Side-chain swaps in a nanobody against an SRPBCC family protein

A glutamate projecting from a helix marks the middle of this site on the target, an SRPBCC family protein from Bacteroidota. A second glutamate lies two turns along, with loops nearby. All structures and binding outcomes here are computed predictions, and none comes from an assay.

Target sequence: MRKSTTQTISISVQYDMVFEYISNPLTQKEWAINFIKDVKKVDNSFIAITPFGEIPLAFKSDKEMGIIDIILGGGEPIPTRLIKNNGGCEYVFTLFQPKEMPDSVWENEGIPGLIEELKALKSILERK

Starting nanobody (VHH): EVQLVESGGGLVQAGGSLRLSCVASGIDFRSKRIAWYRQPPGNERDWVATISIVGTRYADSVKGRFTVSRDNAKNTLYLQMNSLEPEDTATYYCWDFARMIWGQGTLVTVSS

Predicted structure:
């Protein structure tokens, strides 16, 4: 069974604004700060610019159900959910340890890195 | 090919200081999250320190003695190690989180 972490963060911004921001592939570079350098649109698809080169980026989302699945390189969806909470929302992010990532790196970089990215997301959205 | 090259290791007496460097060869080193780890003889790699866009973090065993920094103009990550103890003896590695690569390591030996 793969190690995983589920992190949540409360965002004091209305649901529609948060959903539109997170589900937009072009905004990922603003908060997914540990990996994505840029995102560009090529025809009808998106490409993430990463230290490994250009990787396909896609989203599978449903605004009514609060689904925002992030798909990098055609791999398994990274499941995230947005949950309405009165005038704000709760963002839920489940990340699985990559097969090649050592446990010490997962514990000291993977998990804390996700927490930092979610805090950046909150900070960006709440400043608007 | 991307390579991380550590340097600055050596033999030092307890209480002494060393400064380690990690240089990325062949590409832009400006990764947003990069770290130092160490592997004591016969043991697993342990986390030492991380520098990221939000700041620096340190393992409890090195807080107050070690300082991580970087010079983006030189594509270099540094680890300033002060008040060295024999238990700091290890091979020190840098790690680029986004690329998931290690450097080759530099040996630090702290004699009592």
């Amino acid at each position: 069974m793969r190690k995983s972490t589920t992190q949540t963060i409360s965002i004091s911004v209305q649901y529609d604004m948060v959903f539109e921001y997170i589900s937009n592939p072009l905004t990922q570079k603003e908060w997914a700060i540990n990996f994505i350098k840029d995102v560009k649109k090529v025809d009808n698809s998106f490409i993430a610019i990463t230290p490994f080169g250009e990787i396909p980026l896609a989203f599978k989302s449903d605004k009514e159900m609060g689904i925002i699945d992030i798909i990098l390189g055609g791999g398994e969806p990274i499941p995230t959910r947005l949950i309405k909470n009165n005038g704000g929302c709760e963002y839920v992010f489940t990340l699985f340890q990559p097969k090649e990532m050592p446990d010490s790196v997962w514990e000291n970089e993977g998990i804390p890195g996700l927490i930092e990215e979610l805090k950046a997301l909150k900070s960006i959205l709440e400043r608007k | 090919e991307v390579q991380l090259v550590e340097s600055g290791g050596g033999l030092v007496q307890a209480g002494g200081s060393l400064r380690l460097s990690c240089v990325a060869s062949g590409i832009d080193f400006r990764s947003k999250r990069i770290a130092w780890y160490r592997q004591p003889p016969g043991n697993e790699r342990d986390w030492v320190a991380t520098i990221s866009i939000v700041g620096t973090r340190y393992a409890d065993s090195v807080k107050g003695r070690f300082t991580v920094s970087r010079d983006n103009a030189k594509n270099t990550l540094y680890l300033q190690m002060n008040s060295l103890e024999p238990e700091d003896t290890a091979t020190y590695y840098c790690w680029d989180f986004a690329r998931m690569i290690w450097g080759q390591g530099t040996l630090v030996t702290v004699s009592s």

Numbering is sequential along each chain and follows no antibody scheme. Initially, binder Arg33 in CDR1 forms salt bridges with both target glutamates, Glu109 and Glu116, while CDR2 hydrogen-bonds to them. CDR3 reaches the target's loops, and framework aromatics rest against its helix. Each mutant is compared with the parent sequence, the best design up to that point.

Mutant 1. F97H replaces a CDR3 phenylalanine touching target Asn34, Met101, Val105, Glu109 and Gly110. The swap is likely an improvement and is carried forward. Histidine touches only Asn34 and Glu109. Binder Arg33 gains a hydrogen bond to the target's Asn108 backbone, while binder Trp47 loses its bond to Glu109. A compact, polar ring may suit the neighbouring carboxylate better.

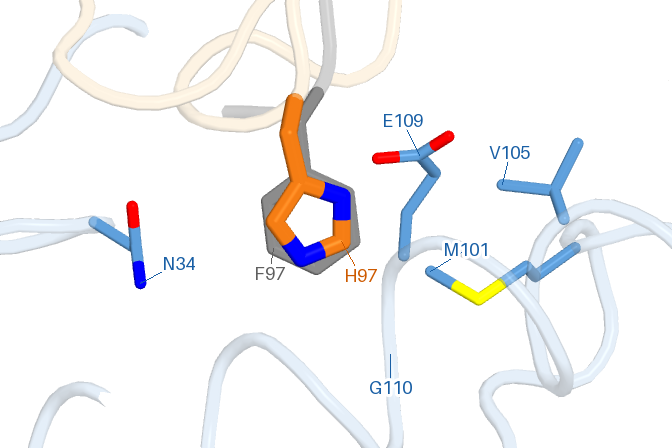
F97H with target Asn34, Met101 and Glu109, showing the old side chain in gray, the new in orange and target residues in blue. Each close-up shows one of several predicted models, with close polar atoms joined by dashes; the text goes by what most predictions agree on, which may be fewer bonds.

Mutant 2. H97R alters the new histidine beside target Asn34 and Glu109. With this swap, predicted affinity decreases sharply. The binder cannot be placed reliably, perhaps because arginine is too long for this spot despite its complementary charge.

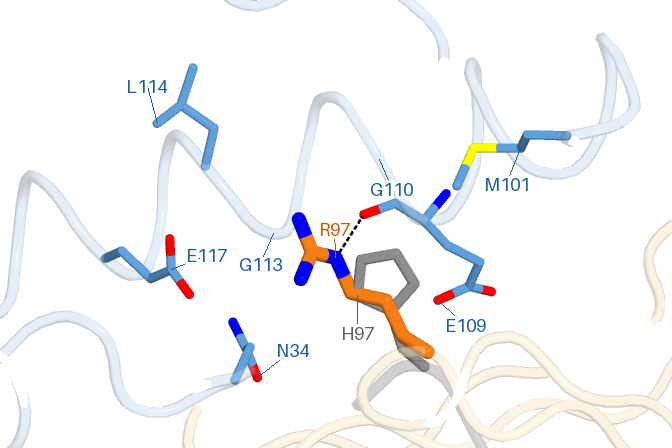
H97R with target Asn34, Glu109 and Glu117.

Mutant 3. W95F shrinks a CDR3 ring lying against target Val105 and Glu109. The variant is predicted to bind less strongly. Phenylalanine keeps those contacts, but the binder's Arg45 backbone loses its hydrogen bond to target Ser104. The larger ring may help seat the framework.

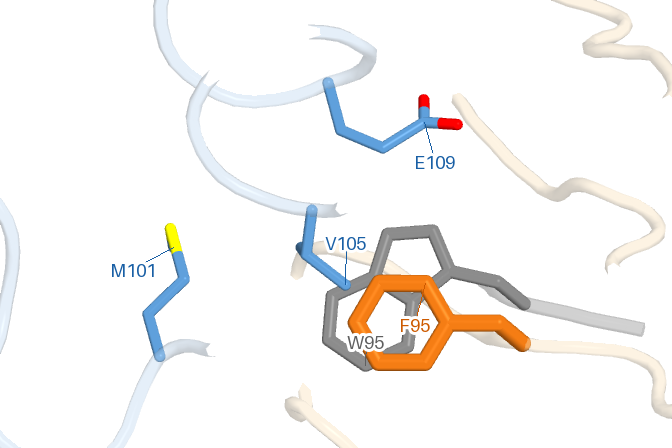
W95F with target Met101, Val105 and Glu109.

Mutant 4. R99L removes a CDR3 arginine that touches target Pro51 and lies near the similarly charged target Lys37. Following the swap, modelled binding is essentially unaltered, and the parent sequence stands. Leucine only grazes these residues, so relief of repulsion may offset lost packing.

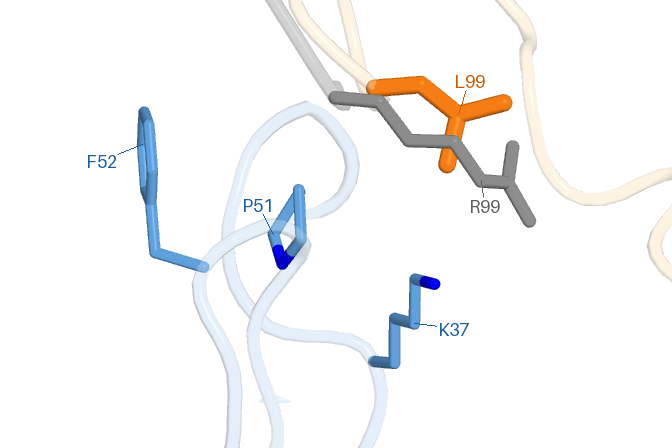
R99L with target Lys37, Pro51 and Phe52.

Mutant 5. K32P replaces a CDR1 lysine resting on target Ile33. After the swap, the binder is expected to bind tighter, and Pro32 is retained. Proline contacts target Asn34, and binder His97 now reaches target Met101. Proline may stiffen the loop that presents binder Arg33.

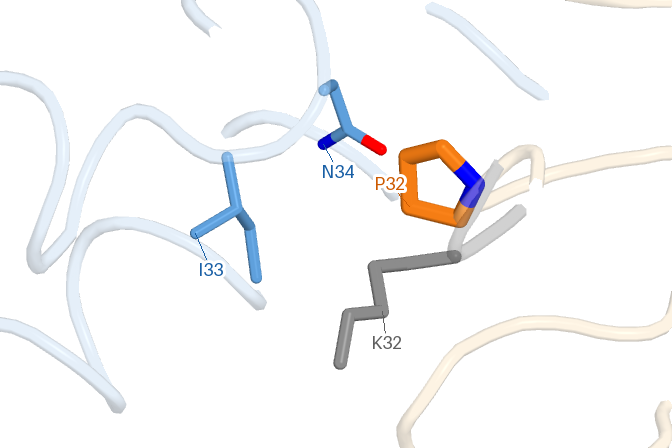
K32P with target Ile33 and Asn34.

Mutant 6. R33S+A35I changes the arginine bridging target Glu109 and Glu116 and a CDR1 alanine just within reach of Glu109. The pair is likely a major setback. No dependable complex emerges. Lost salt bridges are a plausible cause, though crowding by isoleucine could contribute.

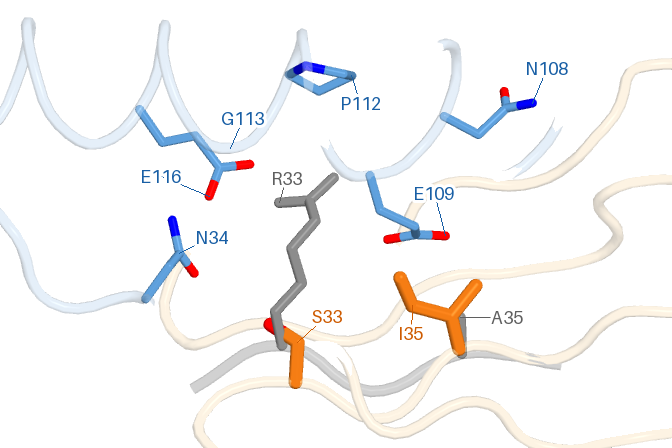
R33S+A35I laid onto the parent's pose, with target Asn108, Glu109 and Glu116.

Mutant 7. H97W enlarges the ring touching target Met101 and Glu109. With tryptophan here, affinity is expected to decrease. The new ring makes broader contact and hydrogen-bonds to the target's Asn34 backbone, but binder Tyr37 leaves Glu109 and binder Arg45 loses its bond to target Ser104. The added bulk may displace the framework.

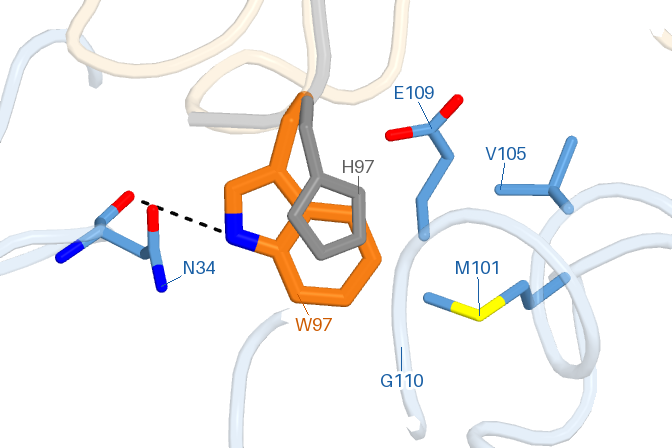
H97W with target Asn34, Met101, Val105 and Glu109.

Mutant 8. P32F replaces the proline lying against target Asn34. This variant probably binds less strongly, as modelled. Phenylalanine touches target Ile33 instead, as lysine did, suggesting that proline's backbone constraint matters more than hydrophobic bulk.

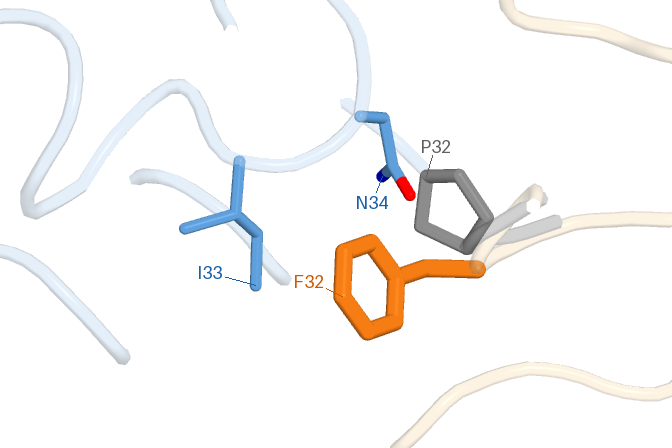
P32F with target Ile33 and Asn34.

Mutant 9. V54S+M100R changes a CDR2 valine against target Glu116 and a CDR3 methionine against target Phe52 and Met101. Following these swaps, predicted binding is enhanced, and both enter the parent sequence. Ser54 hydrogen-bonds to Glu116 through its side chain and backbone. Arg100 bonds to the target's Asn34 backbone and lies along target Pro51 and Phe52. Each places a donor beside an acceptor, but their contributions cannot be separated here.

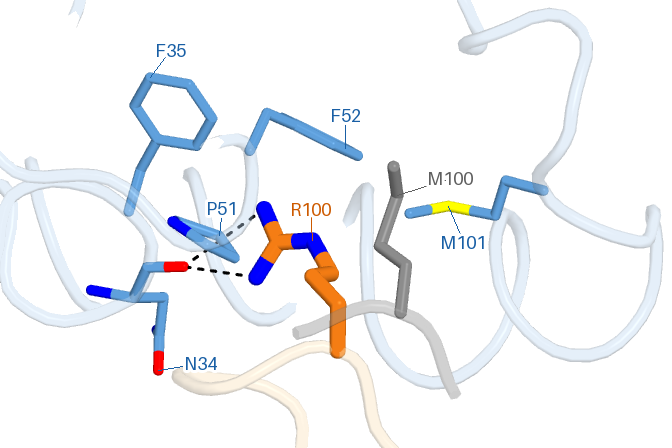
M100R with target Asn34, Pro51, Phe52 and Met101.

Mutant 10. P32R+S52K replaces the proline, now touching target Ile33, and a CDR2 serine hydrogen-bonded to target Glu116. After these swaps, the binder is predicted to bind far more loosely. Its placement is uncertain. Lysine may not fit where serine did, and CDR1 may lose rigidity.

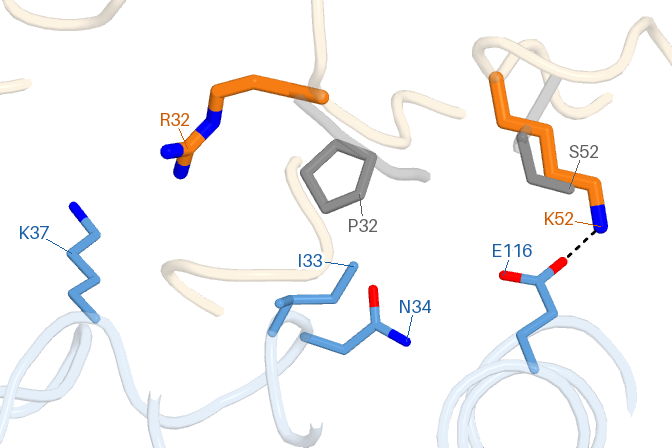
P32R+S52K with target Ile33, Asn34 and Glu116.

Mutant 11. S52D+A98T alters the serine bonded to target Glu116 and a CDR3 alanine touching target Asn34. The combination is likely a severe setback. Asp52 sits against Glu116, binder Ser54 loses its hydrogen bonds there, and Thr98 merely brushes the target's loops. Repulsion between carboxylates is plausible, although threonine may share responsibility.

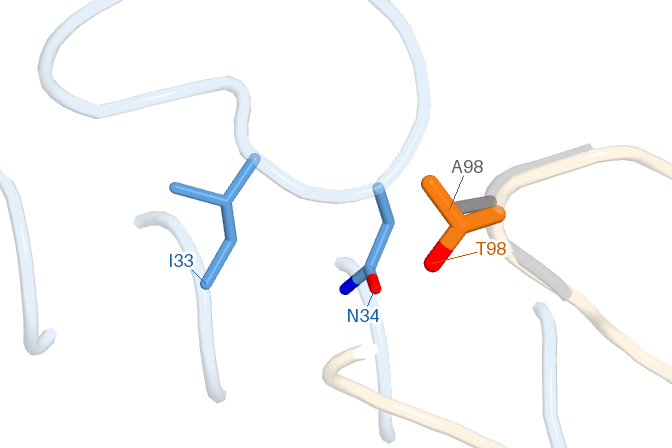
A98T with target Ile33 and Asn34.

Mutant 12. S52L+R99S changes the serine bonded to target Glu116 and an arginine that now only skims target Pro51. With both swaps, computed affinity drops steeply. No convincing arrangement is found. Leucine cannot hydrogen-bond through its side chain and seems the likelier cause, since binder position 99 tolerated an earlier swap.

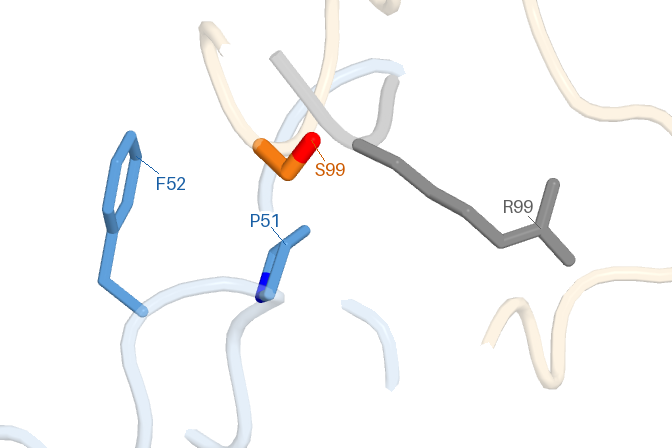
R99S with target Pro51 and Phe52.

Mutant 13. A35K+I53H replaces the alanine near target Glu109 and a CDR2 isoleucine against target Glu116. The variant is expected to bind much less strongly. There are no trustworthy contacts to explain this, though lysine may be too large for alanine's space.

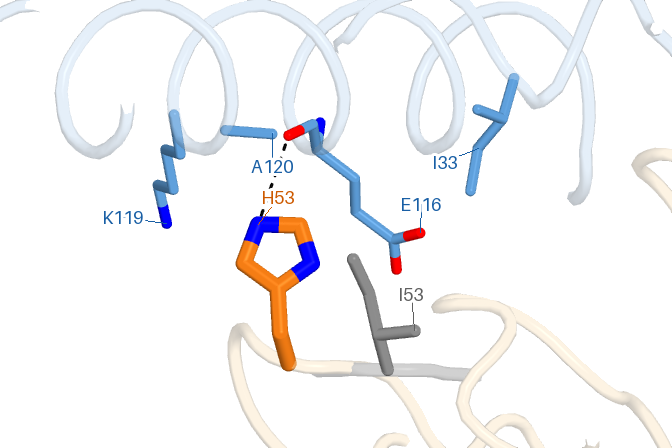
I53H with target Ile33, Glu116 and Lys119.

Mutant 14. R100L removes the arginine that bonds to the target's Asn34 backbone and touches its Pro51 and Phe52. Following the swap, modelled binding is reduced. Leucine contacts target Phe35 and Phe52 but lacks the hydrogen bond, suggesting that arginine's polar tip is useful.

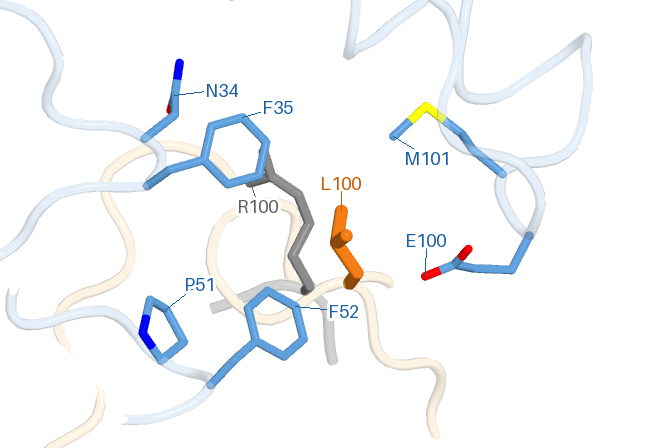
R100L with target Asn34, Phe35, Pro51 and Phe52.

Mutant 15. S54R+H97K changes a serine bonded to target Glu116 and the histidine against target Asn34 and Glu109. After these swaps, the binder is expected to hold much more loosely. No reliable pose results. Either long side chain may crowd the helix enough to outweigh charge attraction.

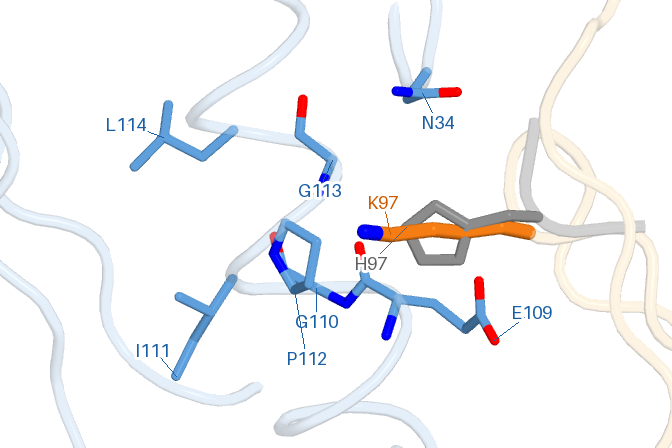
H97K laid onto the parent's pose, with target Asn34, Glu109 and Gly113.

Mutant 16. A35D+S52D replaces the alanine bordering target Glu109 and the serine bonded to target Glu116. The pair is likely a large step backward. The complex cannot be modelled with confidence, plausibly because each aspartate would face a target glutamate.

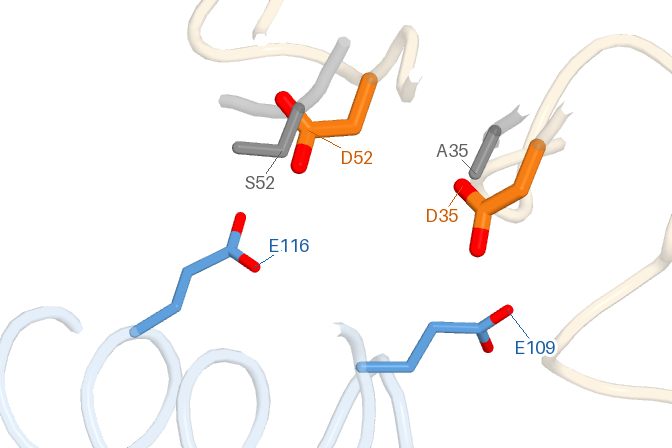
A35D+S52D with target Glu109 and Glu116.

Mutant 17. H97N exchanges the ring touching target Asn34 and Glu109 for an amide. With asparagine here, affinity is predicted to decrease. Only its Glu109 contact remains, and binder Arg100 loses its bond to Asn34. Asparagine may be too small to span helix and loop.

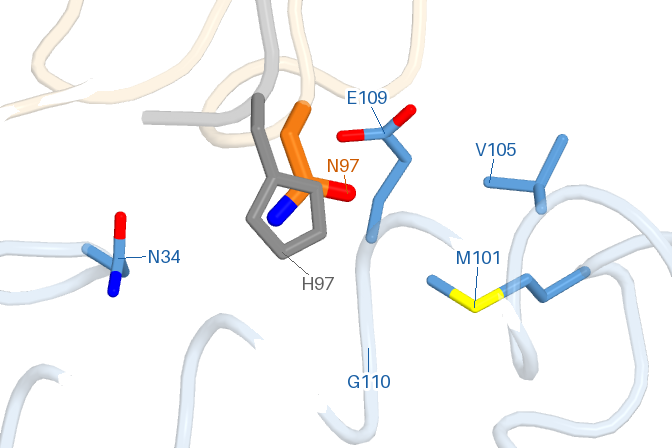
H97N with target Asn34, Met101 and Glu109.

Mutant 18. R33S+H97T changes the arginine paired with target Glu109 and Glu116 and the histidine touching target Asn34 and Glu109. The variant is predicted to bind far less strongly. Its position is unresolved. Loss of the salt bridges and of the ring may both contribute.

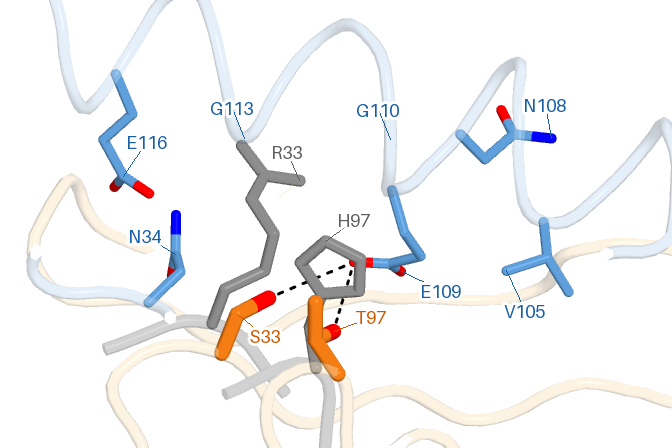
R33S+H97T with target Asn34, Glu109 and Glu116.

The best design overall is mutant 9, which carries K32P+V54S+F97H+M100R. It is predicted to bind far better than the starting nanobody, and its interface is modelled with confidence.

Final sequence: EVQLVESGGGLVQAGGSLRLSCVASGIDFRSPRIAWYRQPPGNERDWVATISISGTRYADSVKGRFTVSRDNAKNTLYLQMNSLEPEDTATYYCWDHARRIWGQGTLVTVSS

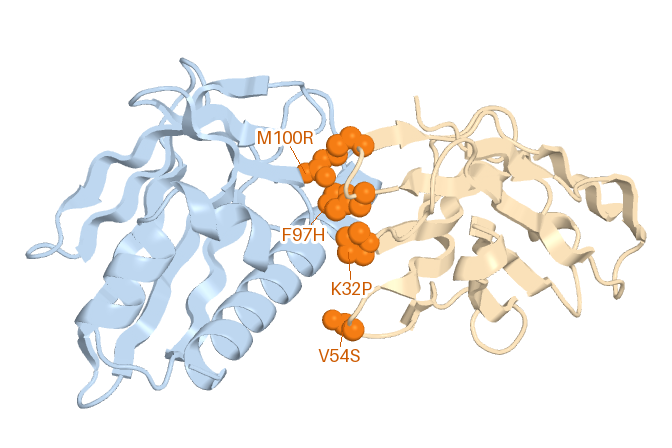
The whole final complex, with the target pale blue, the binder pale orange and side chains that differ from the start as orange spheres.

The predictions favor a binder that surrounds target Glu109 and Glu116 with well-fitted hydrogen-bond donors. Binder Arg33 bridges both acids, binder Tyr37 and Thr50 bond to Glu109, and the small hydroxyls of binder Ser52 and Ser54 bond to Glu116. These roles rest mainly on modelled contacts, since none of these positions is changed alone.

Single swaps favor proline at binder position 32, tryptophan at 95 over target Val105, a medium-sized polar ring at 97, and arginine at 100 reaching the target's Asn34 backbone. Binder position 99 appears more tolerant. The predictions disfavor either enlarging or shrinking His97. Paired swaps also argue against removing Arg33, placing acids opposite the target glutamates, or putting bulky side chains at binder positions 35, 52 and 54, even positively charged ones.